Mutating a nanobody against amicyanin

The target is amicyanin from Nitrosocosmicus, possibly just one domain of it, and the binder is a 125-residue nanobody. Every structure and binding effect here comes from computation rather than measurement.

Target sequence: MTINRGDKLIWVNKDFGIHTVTENQGLFGSKALRPDQTFEFTFENAGTYDYHCKLHPEMVGKIIVN

Starting nanobody: QVQLVESGGGLVQAGGSLRLACIASGRTSSIDAMAWFRQAPGKEREFVAAIIFSGDSTYYGESVKGRFTISRDNAKNTVYLQMNRLKPEDTAVYFCAAHRDGIIINLNPKNFDFWGQGTQVTVSS

Predicted starting complex, target first:
């Protein structure tokens, strides 16, 4: 997913299970998100941010900030 | 395929209140969030408030936090913005916007799929 500096993203847990949004180098991370819970983060710096679910490490994502 | 119509704008004195409404119609079942943005003359469109339909979580821009409240009535496909303690700097055209299907919602205006025509709010000193 590609975004711009200053953009705020909101992750929504739409599953029945618990998930996290955990950046691989620790730059941001959510608490355990129950169904319908959200996590927000504002990306102020350009770069590439890889993240995963701590409970489901195969669930990965990437944010590219220009 | 989705139409958004704002209402409730007008002229109000500083310190006053207004309540905006946005009615969604058409193929609304795929909408996962609705938001209010505003644009003053010569400025970029600014995020005001959002409500996430899953769980009804709300988010606010820093300049309106504590003064504005977003809410919705799902039975009427309507989102409201209650604006209290209005200031002259709140003067703008207020736009309703809707986001379609996703687990990640970017609050940047360019990432909203549907837009209303806007309603003018003018706050006099």
């Amino acid at each position: 997913m590609t975004i711009n500096r200053g953009d705020k993203l909101i992750w929504v847990n739409k599953d029945f299970g618990i998930h996290t949004v955990t950046e691989n180098q620790g730059l941001f991370g959510s608490k355990a998100l129950r169904p319908d819970q959200t996590f927000e983060f504002t990306f102020e710096n350009a770069g590439t941010y890889d993240y995963h679910c701590k409970l489901h490490p195969e669930m990965v994502g990437k944010i590219i900030v220009n | 395929q989705v139409q958004l119509v704002e209402s409730g704008g007008g002229l109000v004195q500083a310190g006053g209140s207004l309540r905006l409404a946005c009615i969604a119609s058409g193929r609304t079942s795929s909408i996962d969030a609705m938001a209010w943005f505003r644009q003053a003359p010569g400025k970029e469109r600014e995020f005001v408030a959002a409500i996430i339909f899953s769980g009804d979580s709300t988010y606010y821009g820093e300049s309106v936090k504590g003064r504005f409240t977003i809410s919705r009535d799902n039975a009427k496909n309507t989102v409201y913005l209650q604006m209290n303690r209005l200031k002259p700097e709140d003067t703008a055209v207020y736009f309703c916007a809707a986001h379609r299907d996703g687990i990640i919602i970017n609050l940047n205006p360019k990432n909203f799929d549907f837009w209303g025509q806007g309603t003018q709010v003018t706050v006099s000193s």

Numbering runs sequentially along each chain, without an antibody scheme. The site is mostly strand: the target's Met1, Ile3, Asn4, Asp7 through Val12, Asp36 through Thr38, Glu40 and Tyr51, plus Lys14 in a loop. The nanobody's CDR3 lies along it, with Ile103, Ile105 and Leu107 pairing backbone to backbone with the target's Val12, Ile10 and Lys8, respectively. Each round mutates the current lead, initially the starting nanobody.

Q: In CDR3, Leu107 pairs with the target's Lys8 backbone and packs against Lys8 and Ile10. Does Leu107→Phe compromise predicted binding?

A: Yes, severely, and the mutation is dropped. The complex can no longer be modelled with confidence. A rigid ring may fit poorly where leucine sits.

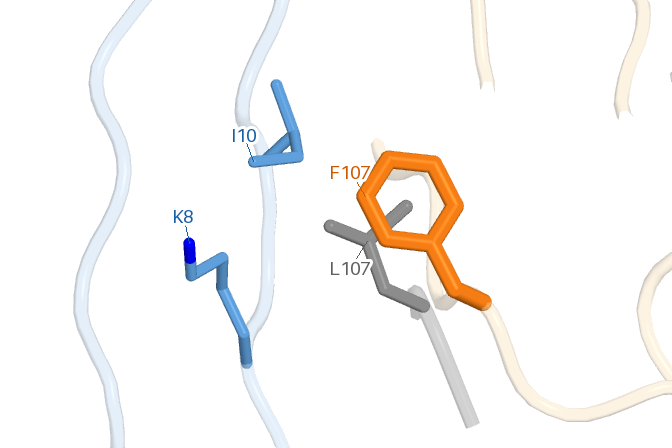
Leu107→Phe beside the target's Lys8 and Ile10, with the old side chain gray, the new one orange and target residues blue. The close-ups each come from a single predicted structure, whose polar contacts are dashed; the description keeps to bonds found in a majority of the models.

Q: The backbone of CDR3's Gly102 hydrogen-bonds to the target's Lys14. Will Gly102→Val let the binder engage more strongly?

A: No, it is predicted to bind about as strongly, so glycine stays. Valine keeps the bond, probably because a backbone contact asks little of the side chain.

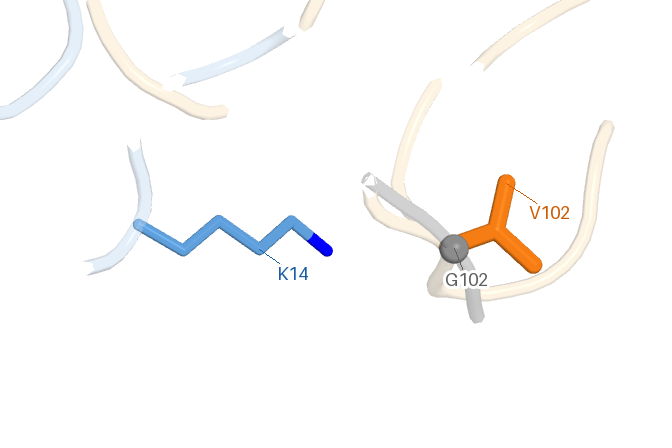
Gly102→Val with the target's Lys14.

Q: In CDR2, Ser54 hydrogen-bonds to the target's Asp36. Does Ser54→Ile leave affinity intact?

A: No, predicted affinity drops, and serine stays. Isoleucine rests against the target's Val12, Lys14 and Asp36 but forms no hydrogen bond. Covering a charged group with hydrocarbon is probably a poor exchange for a polar partner.

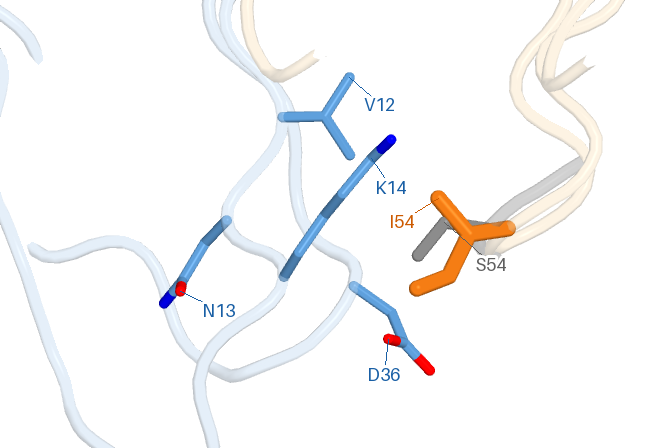
Ser54→Ile among the target's Val12, Asn13, Lys14 and Asp36.

Q: Returning to Leu107, which lies against the target's Lys8 and Ile10, is Leu107→Val expected to compromise binding?

A: Yes, badly, so leucine is retained. No reliable binding arrangement emerges. Valine is shorter and branches next to the backbone. Since larger phenylalanine also fares poorly, shape seems to matter beyond hydrophobicity.

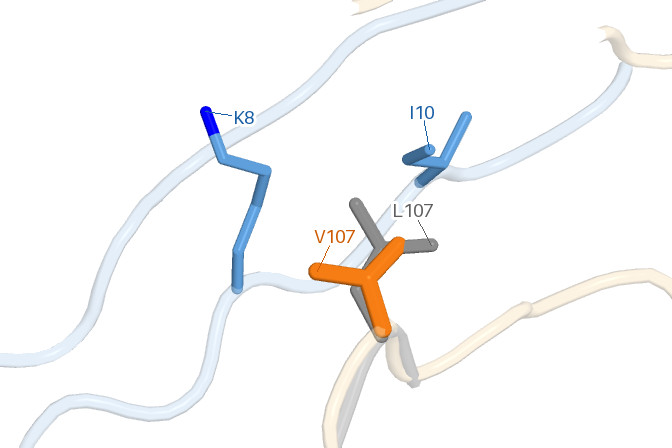
Leu107→Val beside the target's Lys8 and Ile10.

Q: Ile104 in CDR3 packs against the target's Met1, Leu9 and Trp11. Will Ile104→Leu give a stronger grip?

A: No, the modelled grip is weaker, and the lead is unchanged. Leucine touches the same residues, so the contacts do not explain the loss. Isoleucine's greater preference for strand conformations may suit this extended segment.

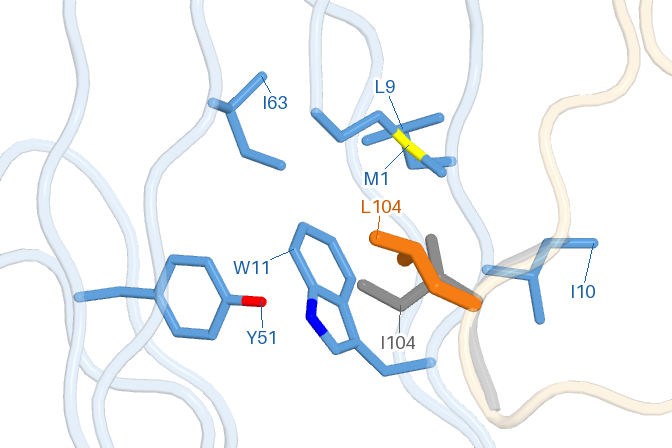
Ile104→Leu with the target's Met1, Leu9, Ile10, Trp11, Tyr51 and Ile63.

Q: Ser29 in CDR1 has no lasting contact with the target. Does Ser29→Asp preserve affinity?

A: Yes, computed affinity is about the same, though without a gain the mutation is not kept. Aspartate also stays clear of the target, so its charge presumably has little to act on.

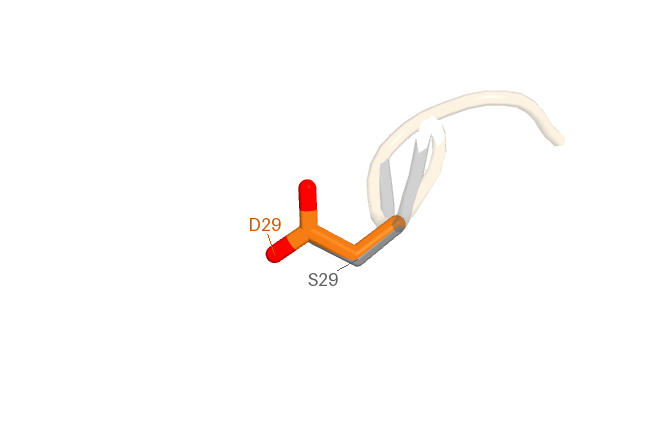
Ser29→Asp, with no target residue near enough to draw.

Q: CDR3's Asn106 hydrogen-bonds to the target's Asp7 and packs against Asp7 and Leu9. Tell me if Asn106→Tyr compromises binding.

A: It does, heavily, in the prediction, and asparagine stays. The binder has no dependable placement, leaving the cause uncertain. Tyrosine may be unable to reproduce the compact amide's bond to Asp7.

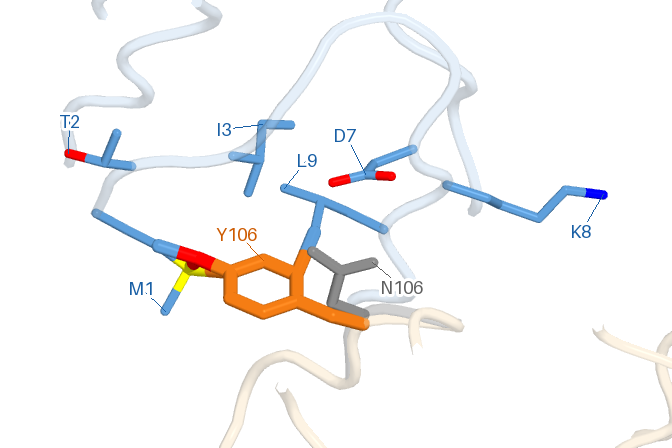
Asn106→Tyr near the target's Met1, Thr2, Ile3, Asp7, Lys8 and Leu9.

Q: Ile103 pairs with the target's Val12 backbone, while Asn106 bonds to its Asp7. Will Ile103→Val/Asn106→Gly tighten binding?

A: No, predicted binding is far weaker, and both are discarded. Val103 keeps the backbone pairing, but Gly106 loses Asp7 and only grazes the target's Met1, Lys8 and Leu9. The binder's Ile52 also leaves the target's Ile10. The missing amide is a plausible cause, though neither mutation is tested alone.

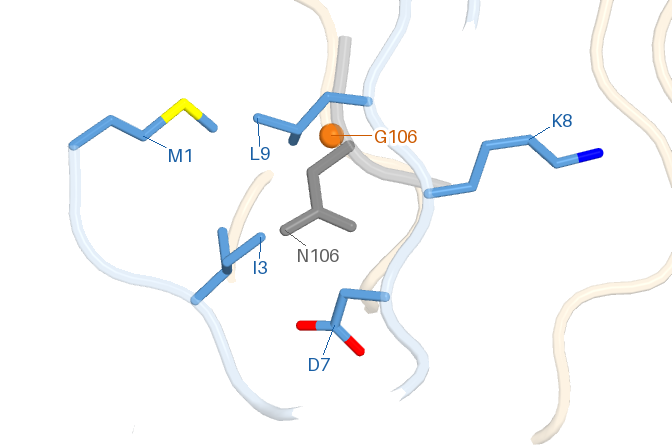
Asn106→Gly near the target's Met1, Ile3, Asp7, Lys8 and Leu9.

Q: Gly55 in CDR2 just brushes the target's Asp36. Does affinity survive Gly55→Thr?

A: No, expected affinity falls sharply, so glycine remains. No trustworthy complex is obtained. Glycines in loops often adopt backbone angles that a beta-branched residue such as threonine resists, which may be the trouble here.

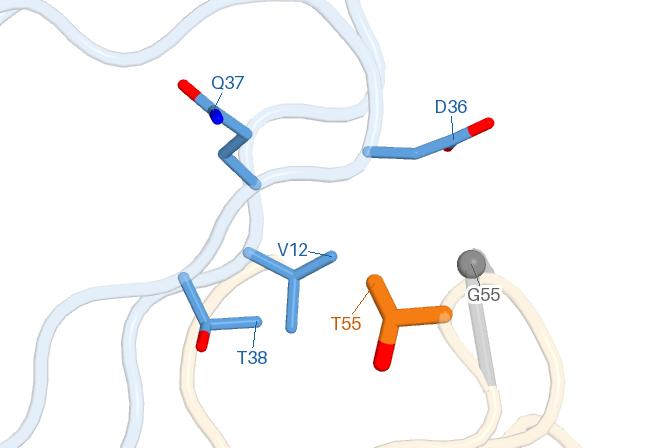
Gly55→Thr near the target's Val12, Asp36, Gln37 and Thr38.

Q: Asp32 in CDR1 forms a salt bridge with the target's Lys14. Does Asp32→Thr compromise binding?

A: No, predicted binding is essentially intact, but the lead keeps aspartate. The salt bridge disappears, as does the bond from the binder's Gly102 to Lys14. That lysine apparently contributes little, perhaps because water competes well for it.

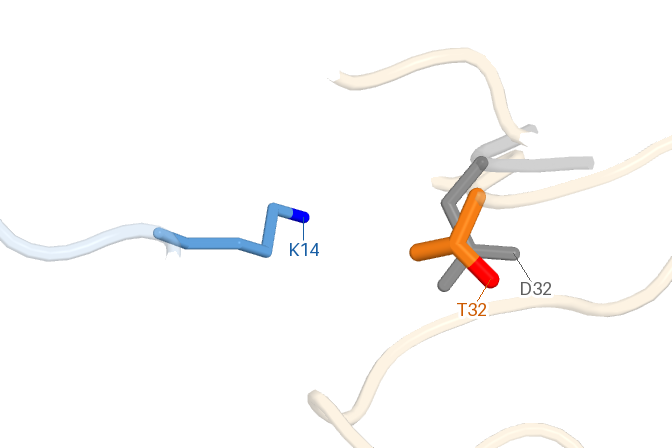
Asp32→Thr with the target's Lys14.

Q: CDR2's Tyr59 packs against the target's Ile10 and Glu40 and hydrogen-bonds to Thr38, while CDR3's Asp101 has no steady contact. Will Tyr59→Asn/Asp101→Thr let the binder engage more strongly?

A: Yes, it is predicted to, and this becomes the current lead. Asn59 gives up Thr38, hydrogen-bonds to the target's Lys8 and Glu40, and still touches Ile10. Thr101 skims Lys14. An amide both donates and accepts hydrogen bonds, which may suit these oppositely charged partners, but the gain belongs to the two mutations together.

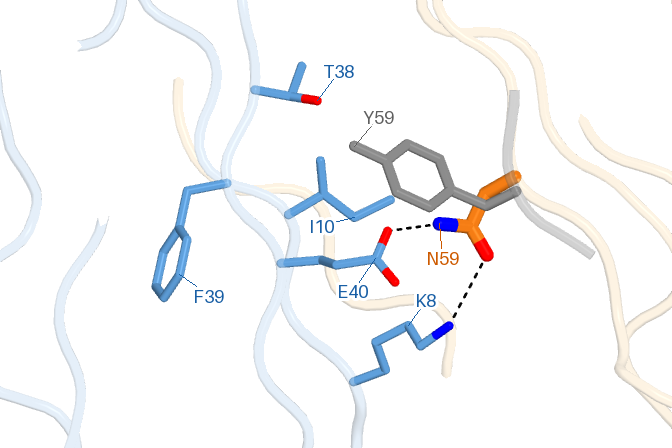
Tyr59→Asn with the target's Lys8, Ile10, Thr38, Phe39 and Glu40.

Q: Asn106 still bonds to the target's Asp7 and lies against Leu9. Does Asn106→Trp leave affinity intact?

A: No, computed affinity drops, and the mutation is set aside. Tryptophan bonds to Asp7 and spreads over the target's Met1, Ile3, Asp7 and Leu9, while the binder's Ser54 gains packing on Asp36. However, the binder's Asn108 loses its bond to Asp7, Gly102 its bond to Lys14, and Asn59 its contact with Ile10. The large ring seems to fit at the expense of contacts elsewhere.

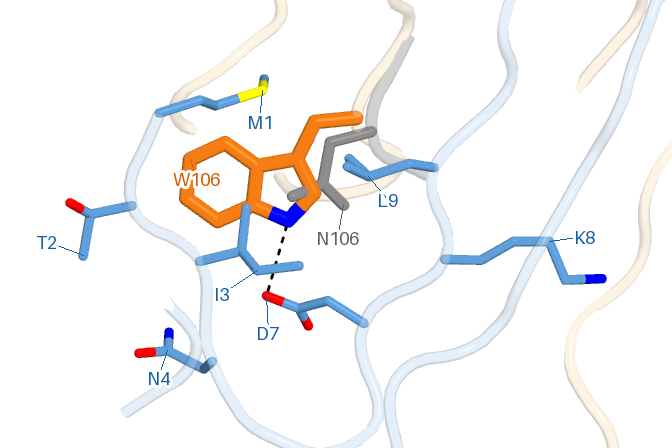
Asn106→Trp among the target's Met1, Thr2, Ile3, Asn4, Asp7, Lys8 and Leu9.

Q: Asn111 in CDR3 makes no consistent contact with the target. Tell me if Asn111→Asp compromises binding.

A: It doesn't; it strengthens predicted binding and joins the current lead. The contacts do not explain this: Asp111 brings a like charge toward the target's Asp7, and the binder's Ile52 loses Ile10. An effect on CDR3's own shape is one possibility.

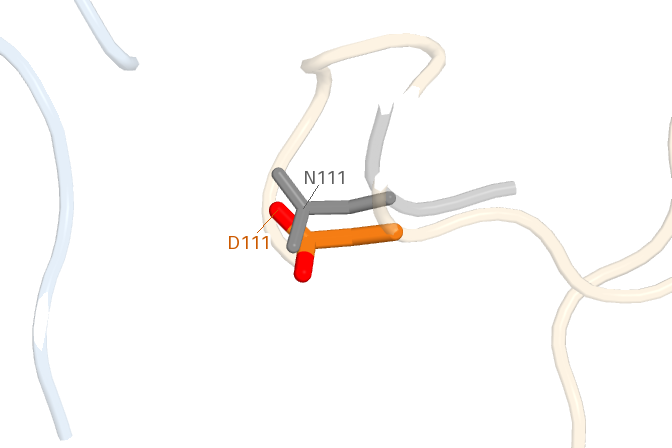
Asn111→Asp, with no target residue close enough to be shown.

Q: Thr101 skims the target's Lys14, and Leu107 lies against its Lys8 and Ile10. Will Thr101→Ser/Leu107→Gly strengthen the hold?

A: No, the predicted hold is much weaker, and neither is kept. The binder cannot be placed confidently. Losing leucine's packing would fit the earlier results at that position, but serine's share cannot be separated.

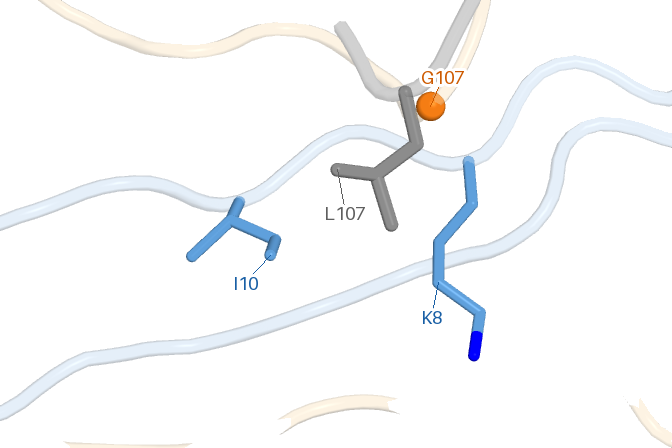
Leu107→Gly laid onto the earlier design's pose, beside the target's Lys8 and Ile10.

Q: With Leu107 still packed against the target's Lys8 and Ile10, does Leu107→Met preserve affinity?

A: No, modelled affinity declines, so leucine stays. Methionine keeps the backbone pairing and packing, and the binder's Ile52 regains Ile10. Its flexible chain may adapt better than phenylalanine or valine, while fitting less snugly than leucine.

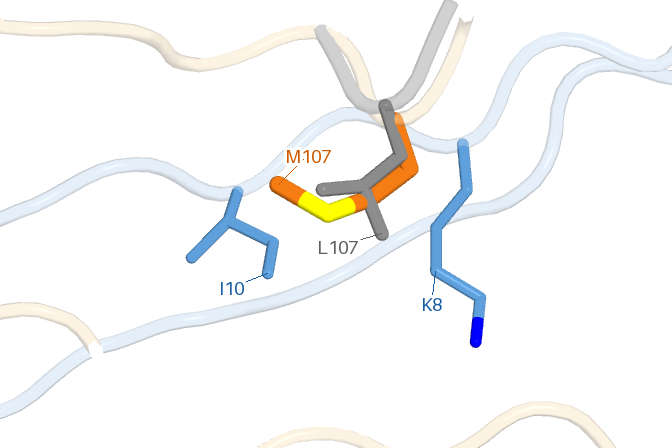
Leu107→Met beside the target's Lys8 and Ile10.

Q: Gly55 makes only glancing contact with the target's Asp36. Does Gly55→Asn compromise binding?

A: No, predicted binding improves, and the mutation enters the current lead. Asn55 hydrogen-bonds to the target's Thr38. The binder's Ser54 shifts its bond to the backbone of Asp36 and Ile52 regains Ile10, while Asn59 loses Ile10 and Gly102 its bond to Lys14. Asparagine tolerates glycine-like backbone angles better than threonine does, so it may add a bond without straining the loop.

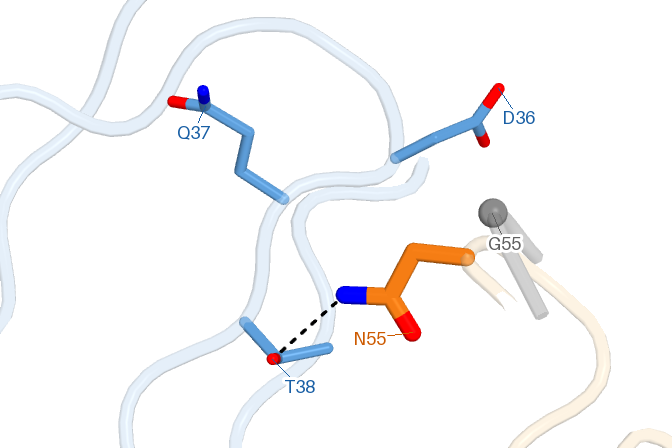
Gly55→Asn with the target's Asp36, Gln37 and Thr38.

Q: Ser57 in CDR2 lightly touches the target's Thr38. Will Ser57→Leu make the binder engage more strongly?

A: No, the expected strength is about the same, and serine stays. Leucine reaches the target's Ile10, but the binder's Ile52 and Leu107 already pack there, so further cover may add little.

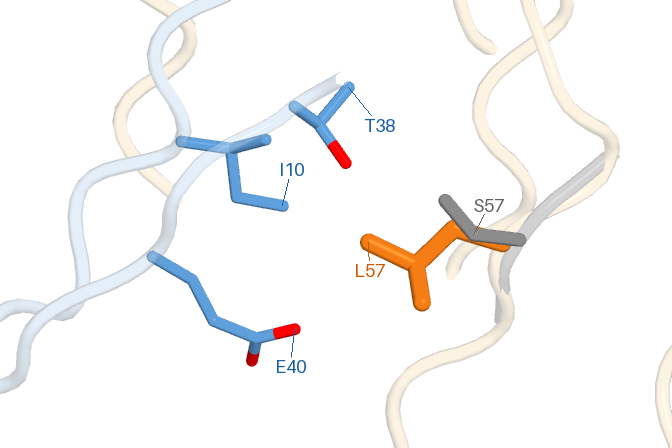
Ser57→Leu near the target's Ile10, Thr38 and Glu40.

Q: Lys110 in CDR3 has no stable target contact. Does Lys110→Val leave affinity intact?

A: Yes, predicted affinity holds about level, and the lead is unchanged. Valine finds no steady partner either, suggesting that this side chain matters little to the interface.

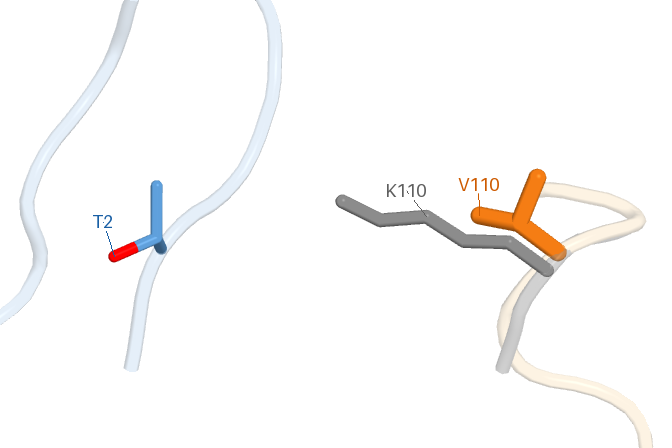
Lys110→Val with the target's Thr2.

The best design overall carries Gly55→Asn/Tyr59→Asn/Asp101→Thr/Asn111→Asp. It is predicted to bind far better than the starting nanobody, with a confidently modelled interface.

Final nanobody: QVQLVESGGGLVQAGGSLRLACIASGRTSSIDAMAWFRQAPGKEREFVAAIIFSNDSTNYGESVKGRFTISRDNAKNTVYLQMNRLKPEDTAVYFCAAHRTGIIINLNPKDFDFWGQGTQVTVSS

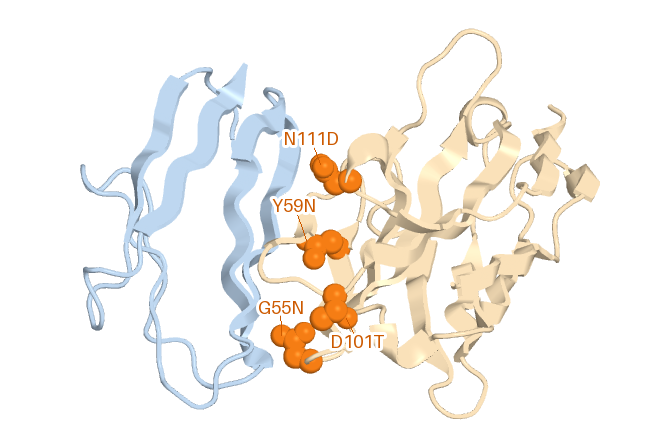
The whole final complex, with the target pale blue, the binder pale orange and side chains that differ from the start as orange spheres.

For this target, the predictions favor a CDR3 that pairs like a strand with its Lys8, Ile10 and Val12 and presents closely fitting side chains. That means isoleucine at binder position 104 against Met1, Leu9 and Trp11, leucine at 107 against Lys8 and Ile10, and asparagine at 106, which joins Asn108 in bonding to Asp7.

In CDR2 they favor small polar groups: Ser54 for the target's Asp36, Asn55 for Thr38, and Asn59, tested only alongside Thr101, for Lys8 and Glu40. Asp111 is also preferred, for unclear reasons. The salt bridge to the target's Lys14 appears dispensable, and the changes tried at binder positions 29, 57, 102 and 110 make little difference.

The predictions argue against replacing the binder's Leu107 or Ile104, even with similar hydrophobic residues, and against aromatic rings or probably glycine at 106, isoleucine at 54 and threonine at 55.